User: The target is small ribosomal subunit protein bS6 from a Patescibacteria bacterium.

Target: MDTVQRNYELTYILPGSLTDSEVAQLKTQVEQILKKFSAQVLKNEDWGRRPLAYTIVHEGKKQNDGVYTHVVFALEPSKAPALEREVYLSNVVMRHLLVVAEEVEEEVTPEA

Starting nanobody, numbered sequentially: EVQLVESGGGLVQAGGSLRLSCVASGINIENSLMAWYRQPPGNERDWVATILDWQPKYADSVKGRFTVSRDNAKNTLYLQMNSLEPEDTATYYCWDFVLEIWGQGTLVTVSS

Model: All structures and binding effects here are computed, not measured.

User: Would ordering L52F with K57R give me a better binder?

Model: No, the prediction is an equivalent binder. F52 keeps leucine's contacts with target W47 and R50 and adds Y68, while R57 leaves target W47 to salt-bridge E9 and hydrogen-bond H70. The pose shifts and sheds other contacts, perhaps offsetting these gains. The starting design remains the reference.

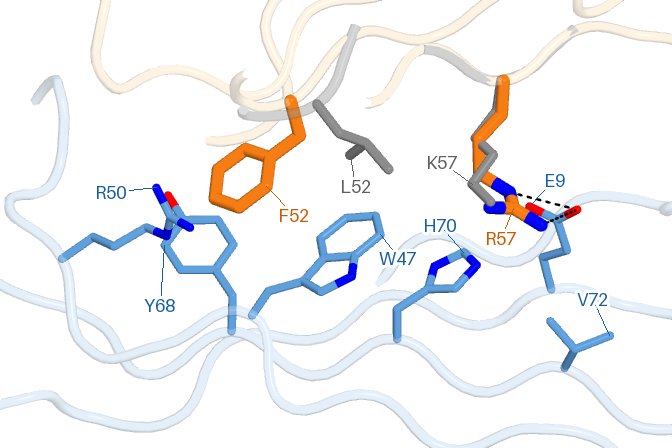
L52F and K57R (old side chains gray, new orange) near target E9, W47, R50, Y68 and H70 (blue). Here and below, any dashes link polar atoms that lie close in one sampled model; the discussion ignores those that don't recur across predictions.

User: What happens to binding with N31L, L52F, Q55H and F97L?

Model: It is predicted to improve, making this the reference. In a shifted pose, binder residue 97 trades target T11 and L97 for I13, R95 and H96, with a backbone hydrogen bond to R95. L31 settles against target L52 and A53, F52 adds target Y68, and H55 has no stable contact. No single mutation can take the credit.

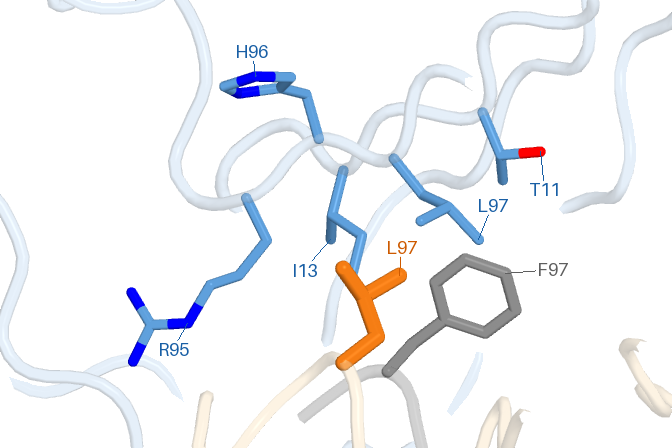
F97L near target T11, I13, R95, H96 and L97.

User: Should F52V with W54E be considered a gain-of-binding variant?

Model: No, predicted binding falls sharply, and no reliable pose emerges. Binder W54 has no steady partner, whereas F52 lies against target W47, R50 and Y68, so valine may be too short for that surface.

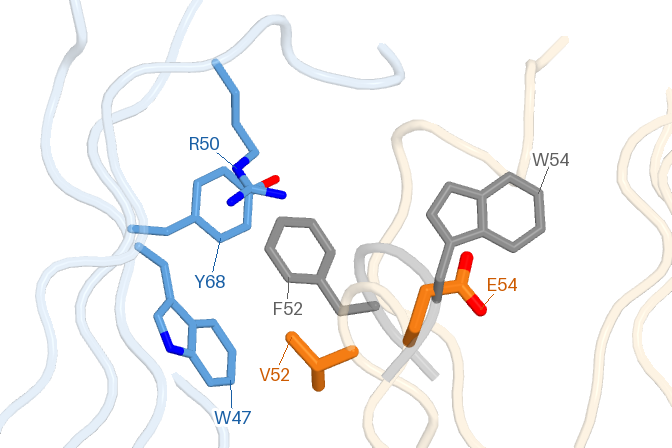
F52V and W54E near target W47, R50 and Y68.

User: Would N28W, K57Y, L97V and V98K give me a better binder?

Model: No, a far worse one is predicted. In the reference, binder K57 touches target E9, and binder L97 and V98 flank target R95. Lysine might be unwelcome beside that arginine, but the pose is too uncertain to tell.

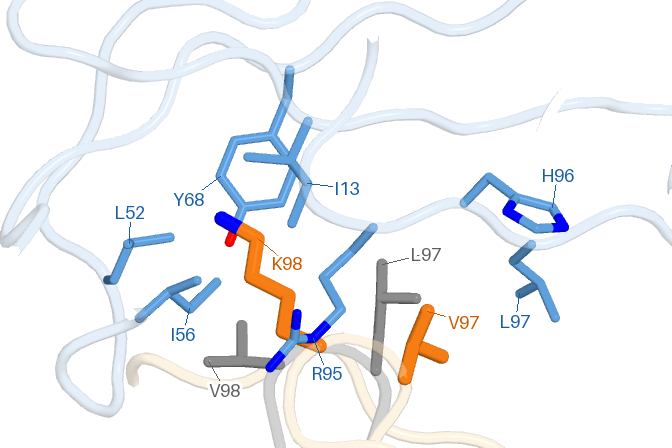
L97V and V98K, overlaid on the reference pose, near target I13, I56 and R95.

User: What happens if we go with N28F and L33I?

Model: Predicted binding weakens. Binder N28 only grazes target A53, while L33 rests on target T11 and L97. Isoleucine's earlier branching may fit poorly there, though no dependable pose confirms it.

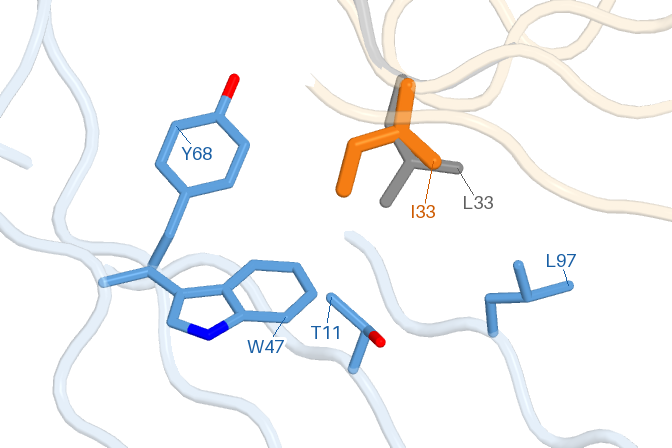
L33I near target T11 and L97.

User: Does G26Y with F52Q gain binding?

Model: No, it is expected to lose a great deal, and its placement is unresolved. Binder G26 only skims target Y54, so removing the F52 ring from target W47, R50 and Y68 is a plausible cause.

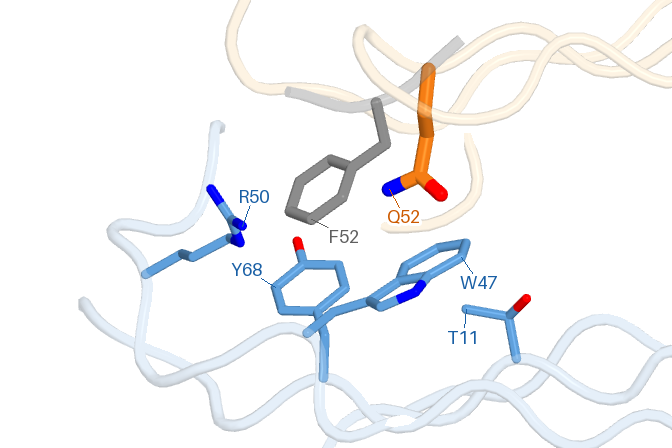
F52Q near target W47, R50 and Y68.

User: Would ordering S32A with V98A get me a better binder?

Model: No, a worse one, by prediction. Binder residue 32 still brushes target A53. A98 keeps its backbone hydrogen bond to target R95 but loses valine's nonpolar contacts with Y54 and I56, which may explain the drop.

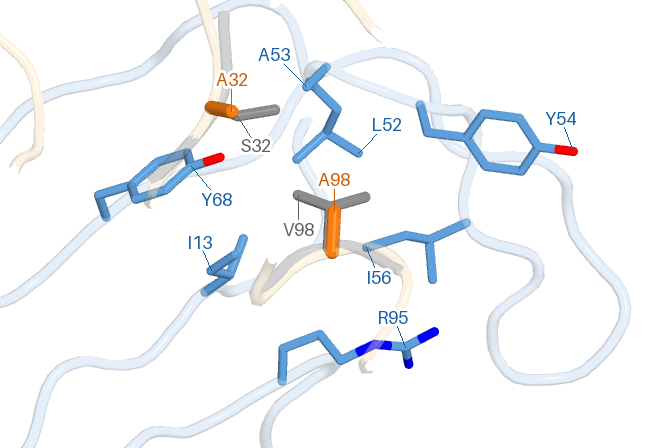
S32A and V98A near target A53, Y54, I56 and R95.

User: What happens to binding with V98E and L99A?

Model: Modelled binding improves greatly, and this design becomes the reference. Where valine leans on target Y54 and I56, E98 lies along L52 and A53 and hydrogen-bonds to Y68 and the backbone of A53 and Y54, keeping the R95 bond. Its carboxylate seems well placed to accept hydrogen bonds from this loop. A99 retains leucine's contact with target Y54 and may also contribute.

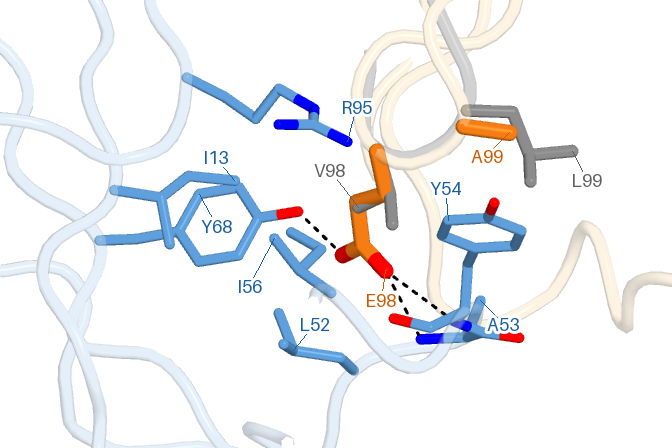
V98E and L99A near target L52, A53, Y54, Y68 and R95.

User: Is W54E with P56I a gain-of-binding variant?

Model: Yes, it gains predicted binding and is the new reference. Neither new side chain touches the target steadily, and the old ones hardly do. Neighboring binder H55 now meets target W47, but the contacts do not clearly explain the gain.

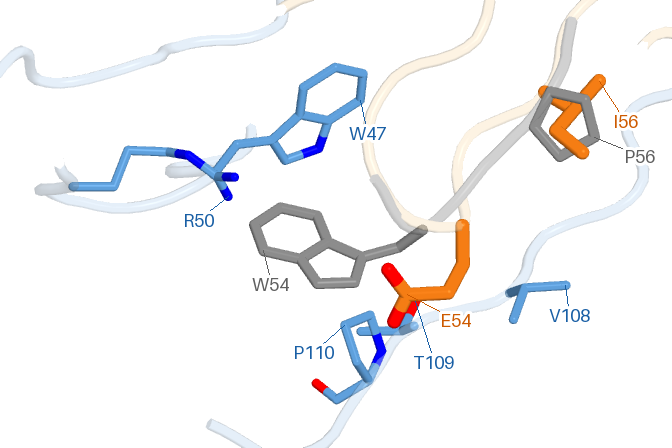
W54E and P56I with target W47 and R50.

User: Would F52D with A99D improve on what I have now?

Model: No, expect a far worse binder. D52 salt-bridges target R50 but abandons W47 and Y68, suggesting that a charge pair cannot replace nonpolar coverage. D99 still touches target Y54, while binder L97 loses its hydrogen bond to target R95.

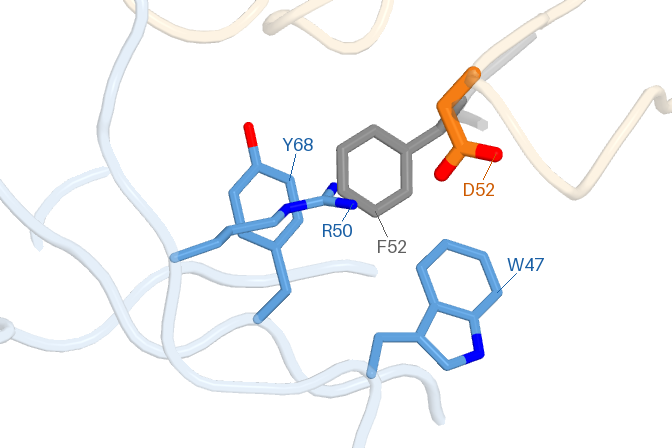
F52D near target W47, R50 and Y68.

User: What if we go with L31F, Y58P, L97E and E98L?

Model: Computed binding gets much weaker. L98 cannot make glutamate's side-chain hydrogen bonds, E97 gives up hydrophobic target I13, and P58 loses a backbone hydrogen bond to target E102. Any of these could matter. F31 stays on target A53.

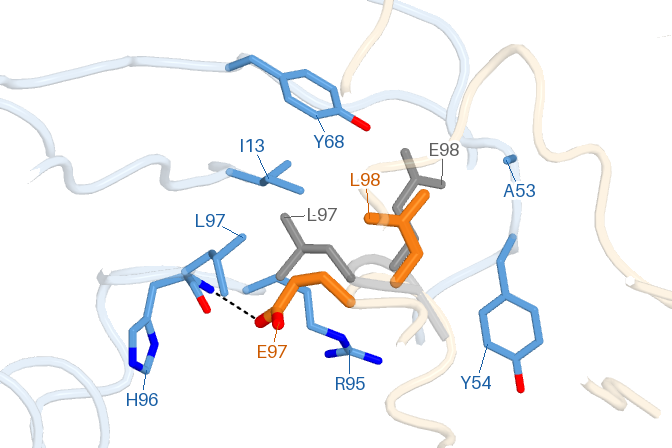
L97E and E98L near target I13, A53, Y68 and H96.

User: Should F52K with K57R count as gaining binding?

Model: No, it is predicted to be neutral, so the reference stands. R57 preserves the salt bridge to target E9. K52 puts a positive charge near target R50 yet still covers W47 and Y68, so its long aliphatic stem may substitute for the ring.

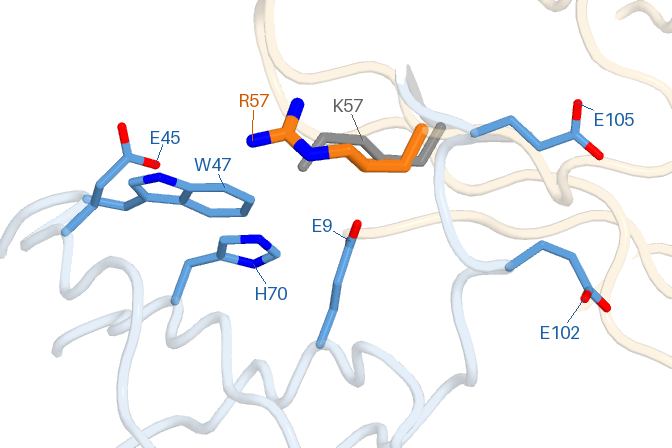
K57R near target E9, W47 and H70.

User: Would ordering K57R with E98D give me a better binder?

Model: No, the prediction is much worse. R57 again pairs with target E9, which points toward D98. It keeps hydrogen bonds to target A53, Y68 and R95 but misses L52 and the Y54 backbone, probably because it is one carbon shorter.

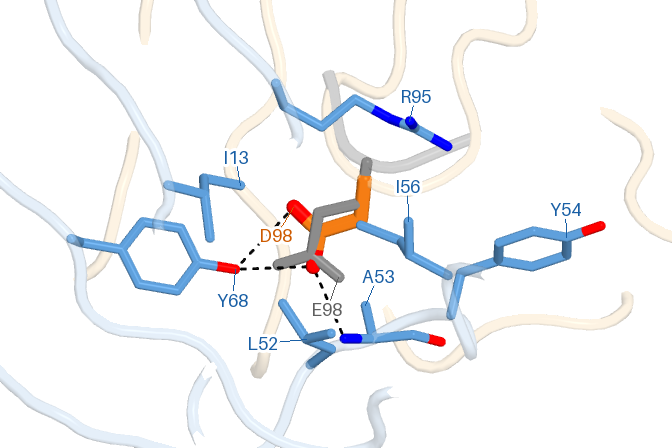
E98D near target L52, A53, Y54 and Y68.

User: What happens with K57R and E98V?

Model: Binding is expected to weaken. The bridge to target E9 persists, and V98 regains target Y54 and I56, but that apparently does not repay the lost carboxylate hydrogen bonds.

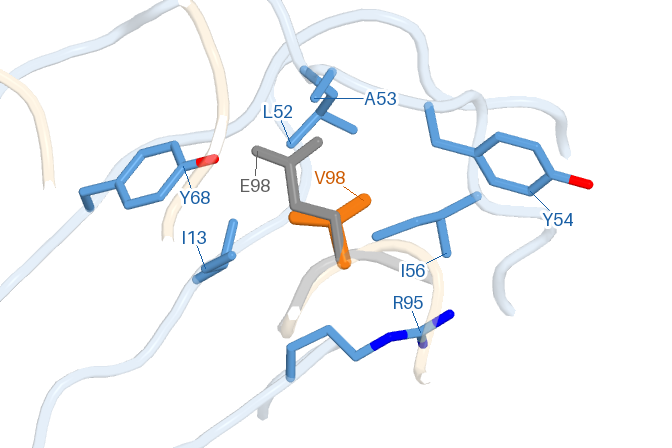
E98V near target L52, Y54 and I56.

User: Do N28P, S32A, M34L and E98A add up to a gain?

Model: No, modelled binding is about level, and the reference stays. A98 keeps only its backbone bond to target R95, while A32 and L34 make little or no contact. P28 sits more firmly on target A53 and binder D53 on target R50, possibly compensating, but the contacts leave this tolerance largely unexplained.

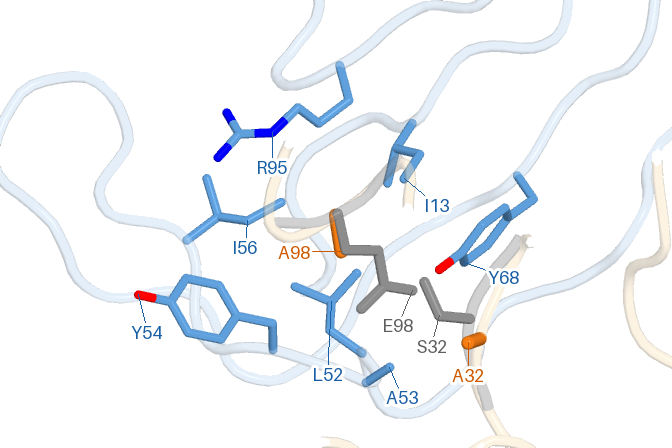
S32A and E98A near target A53, Y68 and R95.

User: Would I27Y, L33W, E54L and H55M make a better binder?

Model: No, a much poorer one is predicted. W33 adds target W47 and Y68 to leucine's contacts, but binder residues 27, 31 and 98 loosen from target A53, perhaps displaced by the added bulk. M55 stays on target W47, and L54 has no steady partner.

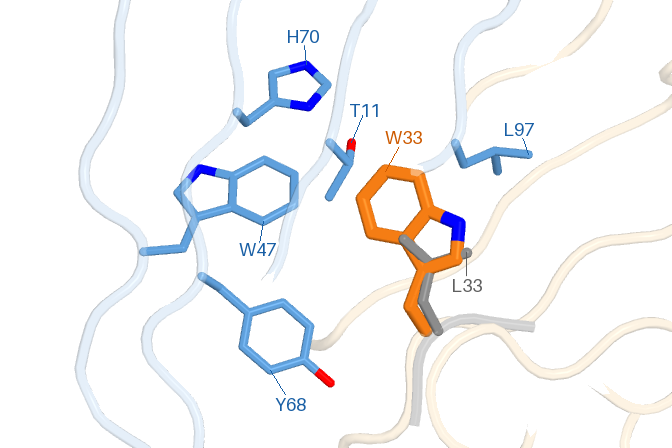
L33W near target T11, W47, Y68 and L97.

User: What happens to binding with Y58Q and E98W?

Model: It drops steeply in the prediction. W98 spreads across target I13, R95 and the loop around A53, but lacks the carboxylate's hydrogen bonds and seems to dislodge binder L97 from target I13. Q58 also loses the backbone bond to target E102.

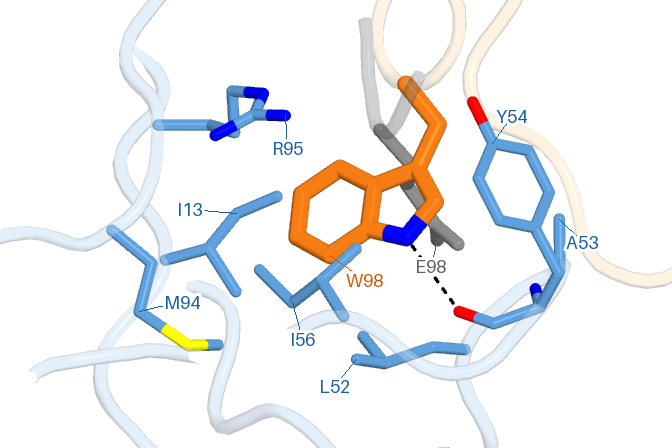
E98W near target I13, L52, Y54, I56 and R95.

User: Which design is best overall?

Model: The reference carrying N31L, L52F, W54E, Q55H, P56I, F97L, V98E and L99A. It is predicted to bind far better than the start, with a confidently modelled interface.

Its sequence: EVQLVESGGGLVQAGGSLRLSCVASGINIELSLMAWYRQPPGNERDWVATIFDEHIKYADSVKGRFTVSRDNAKNTLYLQMNSLEPEDTATYYCWDLEAEIWGQGTLVTVSS

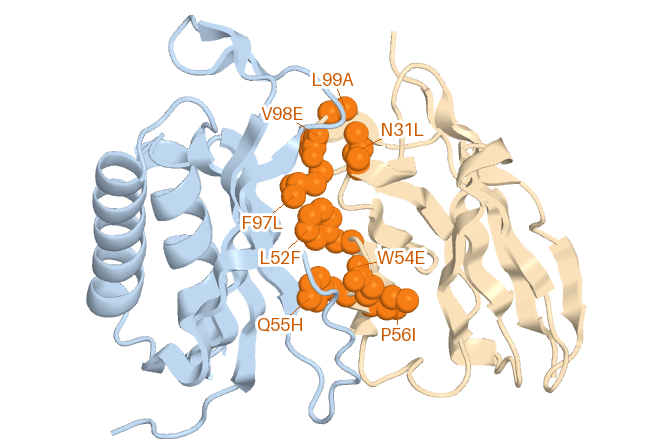
The final complex, target pale blue and binder pale orange, with mutated side chains as orange spheres.

User: What does this target want from a binder?

Model: The predictions favor glutamate at binder position 98, reaching target Y68 and the backbone of A53 and Y54. Designs replacing it with aspartate, valine, leucine or tryptophan fare worse, although alanine breaks even alongside other mutations. They also favor leucine at binder 97 against target I13, R95 and H96, and a side chain at binder 52 that spans target W47 and Y68, such as phenylalanine or lysine.

In support, binder L33 covers target T11 and L97, lysine or arginine at 57 pairs with target E9, and binder Y58 makes a backbone bond to target E102. Since the mutations come in groups, the cautions are inferences: avoid valine, glutamine or aspartate at binder 52, and avoid tryptophan at 33 or 98, where extra contacts accompany much weaker predicted binding.